# Designing a helical minibinder against a sigma-70 factor

The binder covers a largely helical surface of an RNA polymerase sigma-70 factor from Parabacteroides, where leucine, isoleucine and aromatic side chains lie among charged ones. All structures and binding effects described here are predicted by computation, and none has been measured.

Target sequence: MDRPKEEDRELIEFKELYKSNAPMLIFYAGKYVNAIAAEDLVQDVFFKIWQKRTFLFLKEGIRTYLYRSVQHACLDYLKHQEVKGDYINTVTTQLKIEEIYYNDDPQSLFAEDERLELIYKEMDKLPEKCREVFTMSYLEERKTSEIAVLLNISPRTVEAQLYKALKILRGILLSCLIFLSNF

Starting binder: DSRLEELKRLARRLATMLFILSRLANQFAEDGDDPLAEEVREVIREFRTGLRLVYRRIREAEREERRR

Folding the sequences together gives this model.
Amino acid sequence: MDRPKEEDRELIEFKELYKSNAPMLIFYAGKYVNAIAAEDLVQDVFFKIWQKRTFLFLKEGIRTYLYRSVQHACLDYLKHQEVKGDYINTVTTQLKIEEIYYNDDPQSLFAEDERLELIYKEMDKLPEKCREVFTMSYLEERKTSEIAVLLNISPRTVEAQLYKALKILRGILLSCLIFLSNF
Amino acid sequence: DSRLEELKRLARRLATMLFILSRLANQFAEDGDDPLAEEVREVIREFRTGLRLVYRRIREAEREERRR
Repeated sequence: MDRPKEEDRELIEFKELYKSNAPMLIFYAGKYVNAIAAEDLVQDVFFKIWQKRTFLFLKEGIRTYLYRSVQHACLDYLKHQEVKGDYINTVTTQLKIEEIYYNDDPQSLFAEDERLELIYKEMDKLPEKCREVFTMSYLEERKTSEIAVLLNISPRTVEAQLYKALKILRGILLSCLIFLSNF
Repeated sequence: DSRLEELKRLARRLATMLFILSRLANQFAEDGDDPLAEEVREVIREFRTGLRLVYRRIREAEREERRR
């Protein structure tokens, strides 16, 4: 089977990211701005992610980053509408801005992704090399042999990092149980 | 109650780790890495035991609040 070149793989990965996330982000934005603006704001966010290749560097944080970026874009848009003096929507615009600030919960929009934000928080506690191997295995669903090639290390080293990550998770569990016993 | 909220946060943390571990165990088994898959399943069992203890403490805390 032929593998695409790296640039083609990056484009495929980006397109899958867009397909998987854009409808929910447009729906989120559409709660606060009109449908045309919602599409434009989301497209602008994805354009910046492509320009910076952010999705290659923040693979596990990318959905939270997308949500935050669209949220900020909606706030900027609403603040521009208020400055333009659109009286009919002035009160409604202020209420929408307040709703965004008071209901800042990215995981409520992505029920599946509520777990994802917590997953990123737990993975941040791993040493960098462990975290890199662990996230490639978990979030990108890569085999140990594939991870070894991508990181230019042996498959035994990949397995060693995965076992190390499991040992650290056991330590976290022990700390949680000690915390529990002190209640 | 801040204690009940702390217990709930702990339960969510352990449940999140269980979700991670369960997906990894399935993936390693599919990849034919049976020793690694079994190691992950052992960690899963440990986390399930811990989570059951946390849920028991949550139920006890909730009953105590109702008596107030």

The binder has 68 residues, forming two helices joined by a loop; residues numbered above 100 belong to the target. Each mutant is built on and compared with the reference, the best design so far.

1. By the model's reckoning, the Leu36Pro, Phe47Tyr, Leu53Arg mutant binds more weakly than the reference. Leu36, in the second helix, rests on Leu162 and Tyr163, whereas proline only grazes the target and may disturb the helix. Tyr47 keeps the contacts with Leu169 and Leu173 and adds a backbone hydrogen bond, while position 53 stays peripheral. The binder shifts, and the edits are dropped.

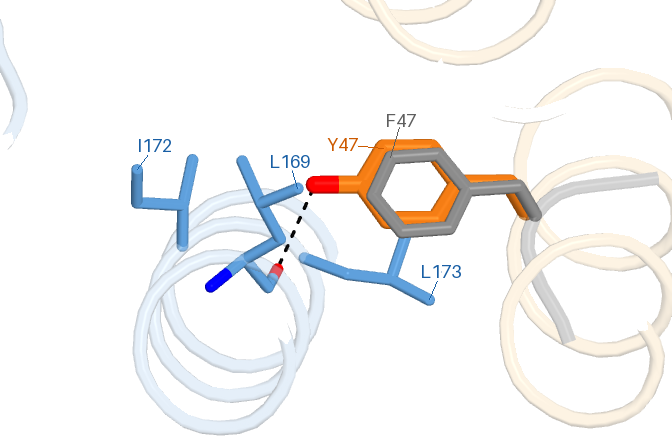
Phe47Tyr beside target Leu169, Ile172 and Leu173, with the old side chain gray, the new one orange and target residues blue. In every panel, a dashed line is a polar contact in that particular model; the discussion ignores those that don't recur across predictions.

2. With Leu24Gln, Val43Ile and Phe47Tyr, the binder is predicted to bind about as before. In the first helix, Gln24 retains leucine's contacts with Phe134 and Tyr138 and hydrogen-bonds to Ser137, which may offset its polarity. Ile43 reaches Leu166 as well as Arg170. Tyr47 appears tolerable here, shifting suspicion in the previous mutant toward the other edits. The reference stands.

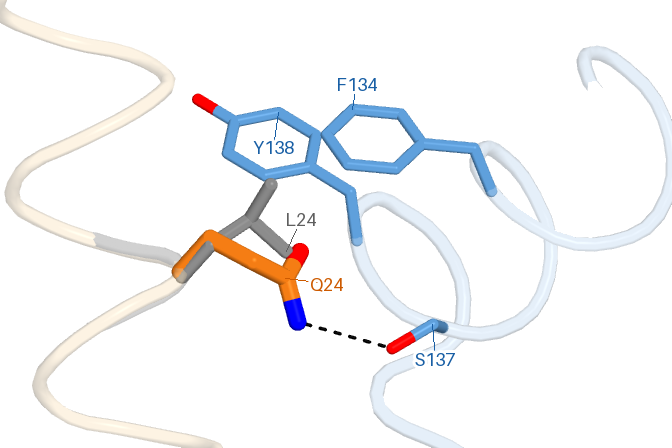
Leu24Gln with target Phe134, Ser137 and Tyr138.

3. Arg23Pro, Asp31Asn and Glu39Asn leave predicted binding about the same, and are not kept. Pro23 still touches Tyr138 but loses the hydrogen bond to its backbone and the salt bridge to Glu141. Asn39 replaces a salt bridge to Arg170 with a hydrogen bond, and Asn31 stays against Lys143. These salt bridges therefore seem dispensable.

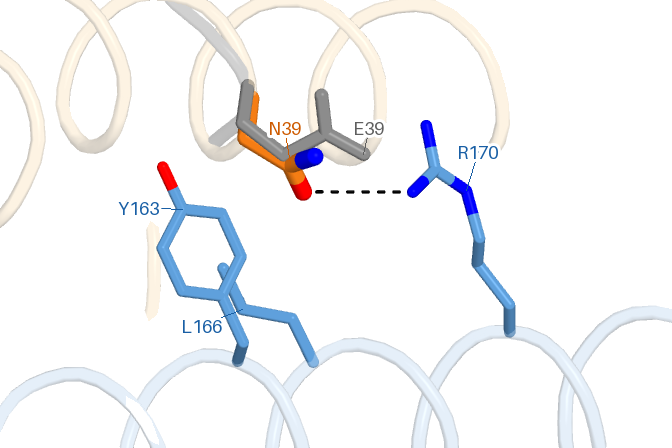
Glu39Asn with target Tyr163, Leu166 and Arg170.

4. The Met17Asn, Gln27Thr, Val54Trp mutant is computed to bind far more weakly and is discarded. Asn17 hydrogen-bonds to Glu122 but puts an amide against nonpolar Ile172. The shorter Thr27 loses glutamine's hydrogen bonds to the backbone of Ser137 and Arg142, and bulky Trp54 contacts Cys176 in addition to Leu180. Any of these could underlie the loss and the accompanying shift in pose.

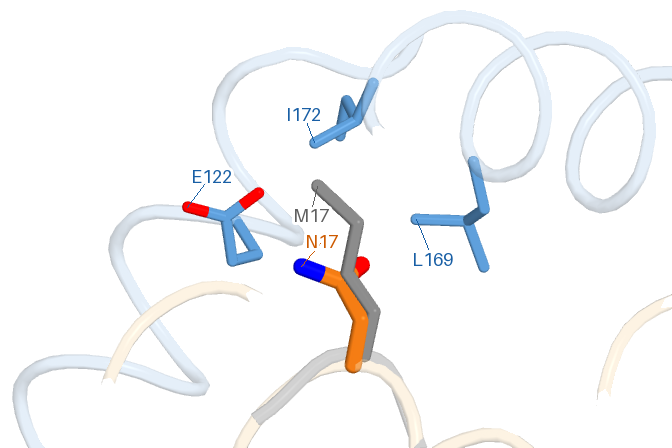
Met17Asn with target Glu122, Leu169 and Ile172.

5. Carrying Glu6Leu, Leu24Ile and Glu46Ile, the binder is expected to bind much less readily, so the reference stays. Originally Glu6 lies against Phe179 and Phe183, Leu24 against Phe134, Ser137 and Tyr138, and Glu46 pairs with Arg170. The mutant cannot be placed reliably on the target, so there are no new contacts to explain the result.

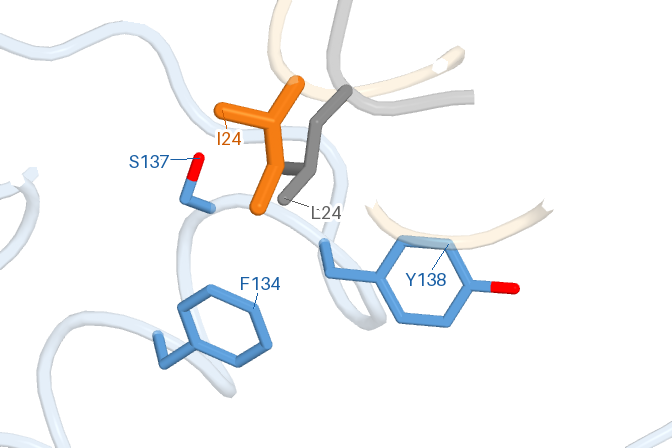
Leu24Ile with target Phe134, Ser137 and Tyr138.

6. Asp33Glu and Val43Leu make a stronger predicted binder, which becomes the reference. In the loop, the longer Glu33 reaches Thr144 and hydrogen-bonds to it, although it remains near the like charge of Glu159. Leu43 adds Leu166 to valine's contact with Arg170, and the pose adjusts. Isoleucine also reached Leu166 in a mutant with no net gain, so that contact alone may not explain the improvement.

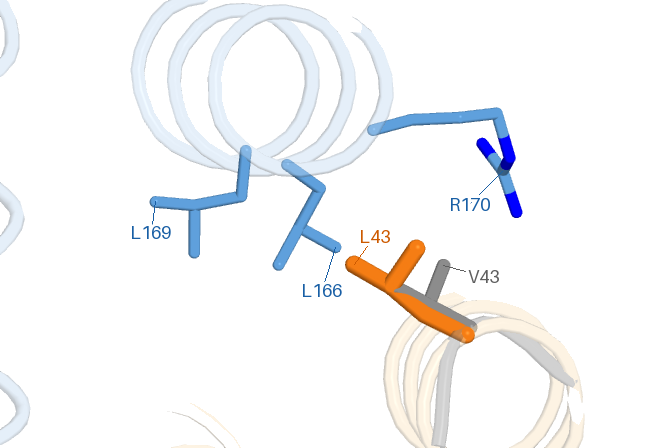
Val43Leu with target Leu166, Leu169 and Arg170.

7. For Arg12Glu, Ile20Ser and Glu46Asp, the model gives much weaker binding, and the edits are set aside. Ile20 lies against the hydrophobic cluster of Ile119, Phe134 and Tyr138. Serine retains only Tyr138, with a hydrogen bond, and the lost nonpolar packing is a plausible cause. Asp46 preserves the salt bridge to Arg170, while Glu12 touches Tyr101 and Leu118 where arginine had no stable contact.

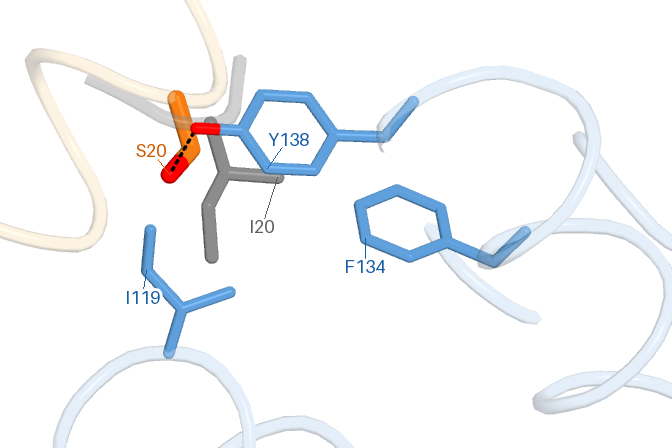
Ile20Ser with target Ile119, Phe134 and Tyr138.

8. With Arg3Lys, Met17Ile and Ile20Met, the binder is predicted to bind more readily, and all three are carried forward. Ile17 adds Leu169 to methionine's contacts with Glu122 and Ile172, plausibly improving hydrophobic burial. Met20 covers the same cluster as isoleucine, and Lys3, near the chain's start, stays on Phe183. Elsewhere, Arg12 regains a salt bridge to Glu114.

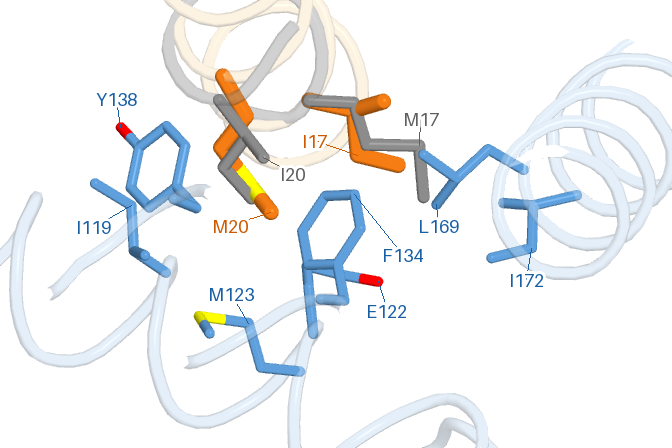
Ile20Met and Met17Ile with target Ile119, Glu122, Phe134, Tyr138, Leu169 and Ile172.

9. Ala15Lys and Leu43Asp leave a far weaker binder in the prediction, and neither is retained. Asp43 forms a salt bridge with Arg170 but gives up Leu166, suggesting that ion pairing is a poor substitute for nonpolar packing here. Lys15 brings a positive charge near Arg115, where alanine had no lasting contact. Both may contribute, and the binder moves.

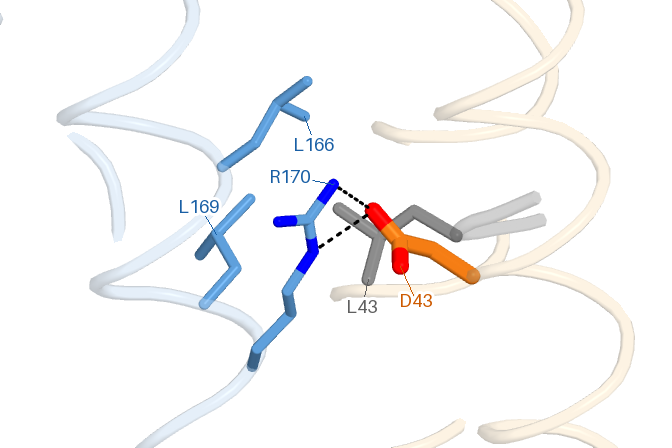
Leu43Asp with target Leu166, Leu169 and Arg170.

10. By the model's estimate, the Phe19Glu, Met20Ile, Asp31Arg mutant binds about as well as the reference, which is unchanged. Glu19 trades packing on Arg115 and Ile119 for a salt bridge to Arg115, and Ile20 keeps methionine's partners. At the end of the first helix, Arg31 extends beyond Lys143 to touch Arg142 and hydrogen-bond to Ser137. Gains and losses may cancel.

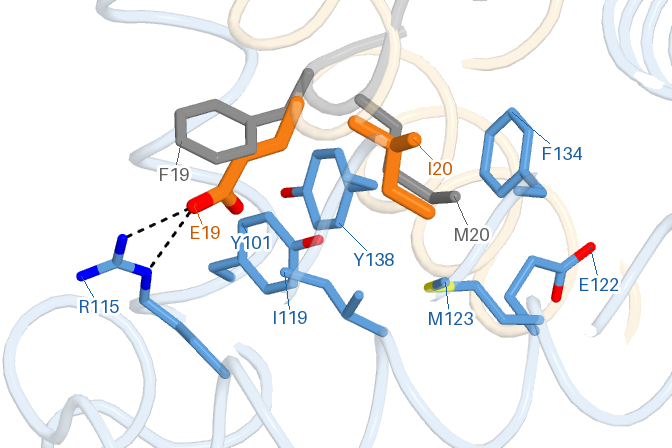
Met20Ile and Phe19Glu with target Arg115, Ile119, Phe134 and Tyr138.

11. Given Leu14Ala and Glu46Lys, the binder is expected to bind less readily, and the mutant is dropped. Alanine is too short to maintain leucine's packing on Leu173 and Cys176. Lys46 loses the salt bridge to Arg170 and finds no regular partner. The pose shifts and binder residues Ile17 and Leu18 meet Leu173, apparently without making up the loss.

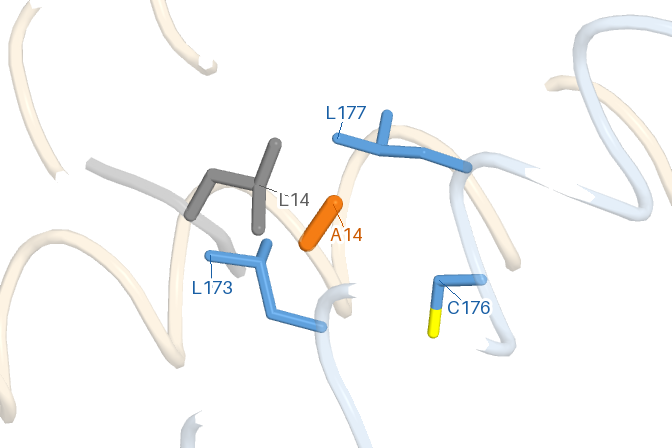
Leu14Ala with target Leu173, Cys176 and Leu177.

12. Leu36Tyr, Glu42Gln and Tyr55Lys weaken predicted binding and are not adopted. Tyr36 adds Leu166 to its contacts with Leu162 and Tyr163, but the binder shifts, Phe28 leaves Leu162 and Glu33 loses its hydrogen bond to Thr144. The larger ring may crowd this end of the interface. Lys55 also forfeits tyrosine's contact with Tyr102, while position 42 remains marginal.

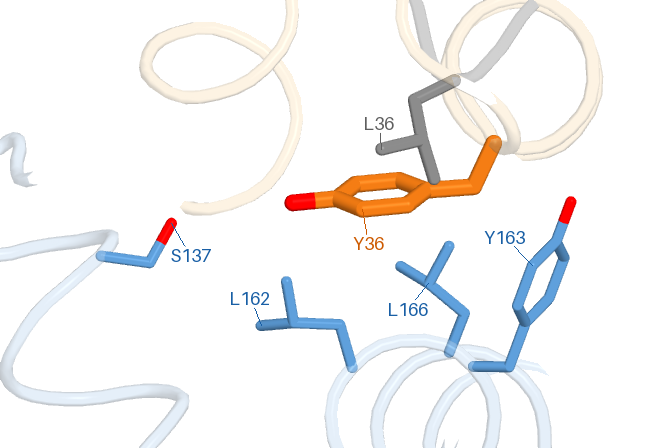
Leu36Tyr with target Leu162, Tyr163 and Leu166.

13. The Phe19Asp, Asp31Arg mutant is modelled as roughly equal to the reference, which stays. Much as in mutant 10, the acid at position 19 pairs with Arg115 at the expense of Ile119, and Arg31 hydrogen-bonds to Ser137, now in a shifted pose. Either both edits are nearly neutral or one masks the other.

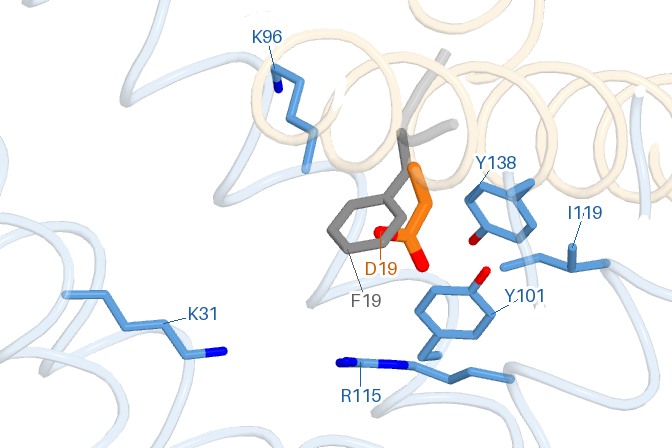
Phe19Asp with target Tyr101, Arg115, Ile119 and Tyr138.

14. With Ala15Met, Phe28Met and Phe47Lys, the binder is computed to bind far less readily, and the edits are discarded. Lys47 abandons Leu169 and Leu173 for Leu177 as the pose changes. Since tyrosine kept those contacts and could be tolerated, replacing the ring with a charge is the likeliest cause. Met28 still touches Leu162, and Met15, like alanine, makes no consistent contact.

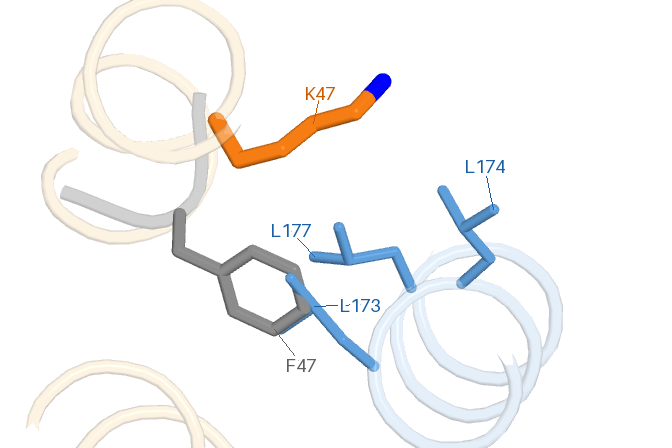
Phe47Lys with target Leu173, Leu174 and Leu177.

15. Leu10Phe, Asp31Glu and Gly50Glu yield a weaker predicted binder, so the reference holds. Phe10 adds Phe179 to leucine's contact with Cys176, and Glu31 stays on Lys143. Where glycine left room, Glu50 presses on Leu173 and Cys176, and Leu14 loses both. A charged side chain displacing hydrophobic packing could account for the decline.

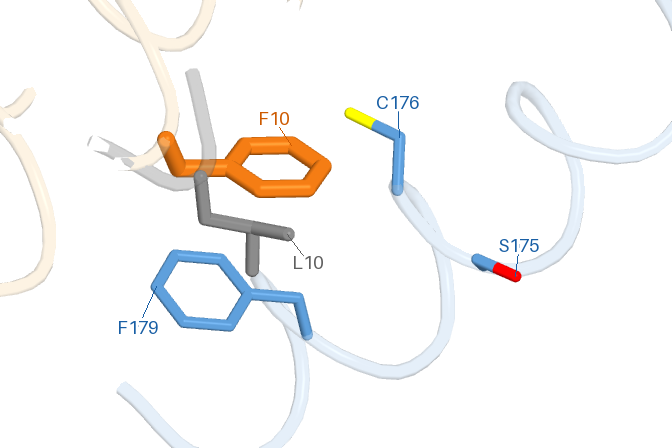
Leu10Phe with target Ser175, Cys176 and Phe179.

16. By the model's reckoning, the Leu10Phe, Asp31Arg, Arg57Lys mutant binds more strongly, and it becomes the reference. Phe10 spreads over Ser175, Cys176 and Phe179, and the binder's Leu7 gains Phe179 and Leu180. Arg31 hydrogen-bonds to Ser137 and the Arg142 backbone. Lys57 gives up a hydrogen bond to Leu180 but touches both it and Phe183. No edit is isolated, though the result suggests that Phe10 was not the liability in mutant 15.

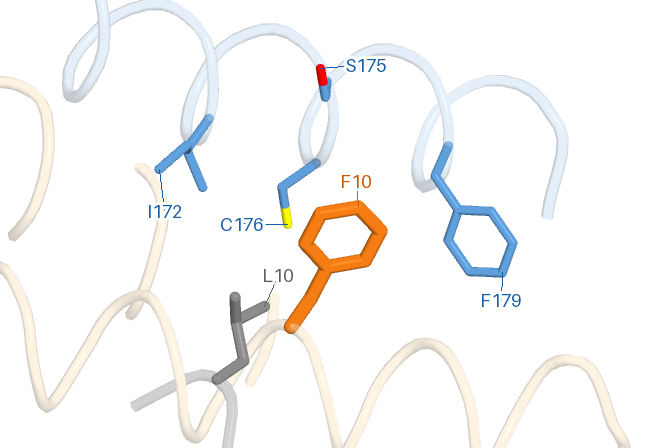
Leu10Phe with target Ile172, Ser175, Cys176 and Phe179.

17. Bearing Phe10Ser, Leu43Gln and Lys57Met, the binder is predicted to bind less readily, and the reference is kept. Ser10 only brushes the surface that phenylalanine covered, Met57 loses Phe183, and Leu7 parts from Phe179 and Phe183. Gln43 keeps leucine's partners and hydrogen-bonds to the Leu166 backbone, but places a polar group against that nonpolar residue. Reduced hydrophobic burial is a reasonable explanation.

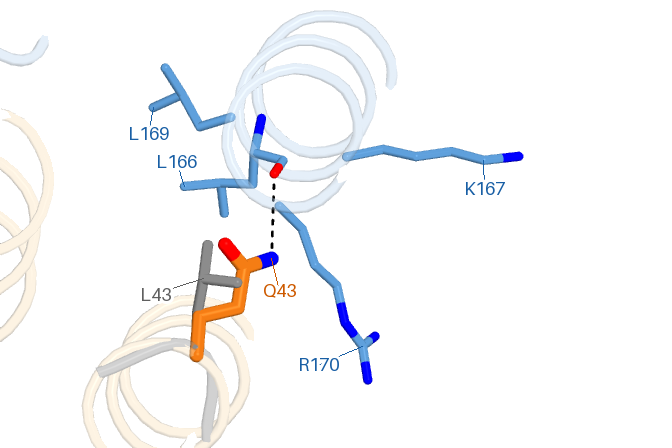
Leu43Gln with target Leu166, Leu169 and Arg170.

The best design is mutant 16, which combines Arg3Lys, Leu10Phe, Met17Ile, Ile20Met, Asp31Arg, Asp33Glu, Val43Leu and Arg57Lys. It is predicted to bind far better than the starting binder, with a confidently modelled interface.

Final binder: DSKLEELKRFARRLATILFMLSRLANQFAERGEDPLAEEVRELIREFRTGLRLVYRKIREAEREERRR

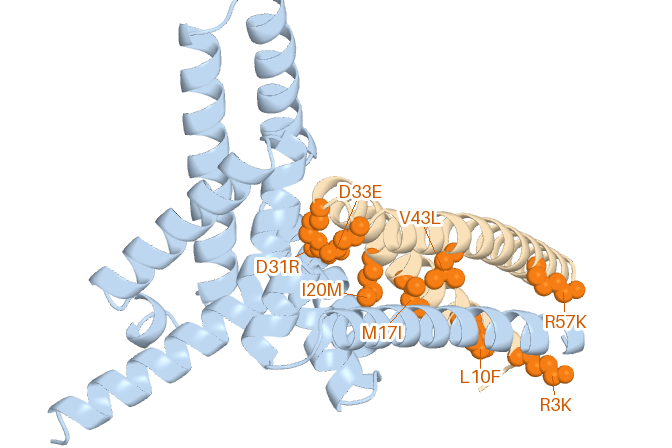
The final complex, with the target pale blue, the binder pale orange and side chains that differ from the start as orange spheres.

Although the edits always came in groups, the predictions consistently favor a hydrophobic core spanning both helices. The first offers phenylalanine at 10 to Cys176 and Phe179, leucine at 14 to Leu173, isoleucine at 17 to Leu169 and Ile172, and methionine or isoleucine at 20 to Ile119, Phe134 and Tyr138. The second offers leucine at 36 to Leu162 and Tyr163, leucine at 43 to Leu166, and an aromatic ring at 47 to Leu169 and Leu173.

Around this core, the favored design has long polar side chains: Gln27, Arg31 and Glu33 hydrogen-bond to the stretch from Ser137 to Thr144, and Glu46 pairs with Arg170. Positions 19, 23 and 39 appear more forgiving. The predictions argue against small or polar residues in the core, even when they gain a hydrogen bond or salt bridge. More tentatively, they disfavor proline or tyrosine at 36, lysine at 15 beside Arg115, and glutamate in the space left by Gly50.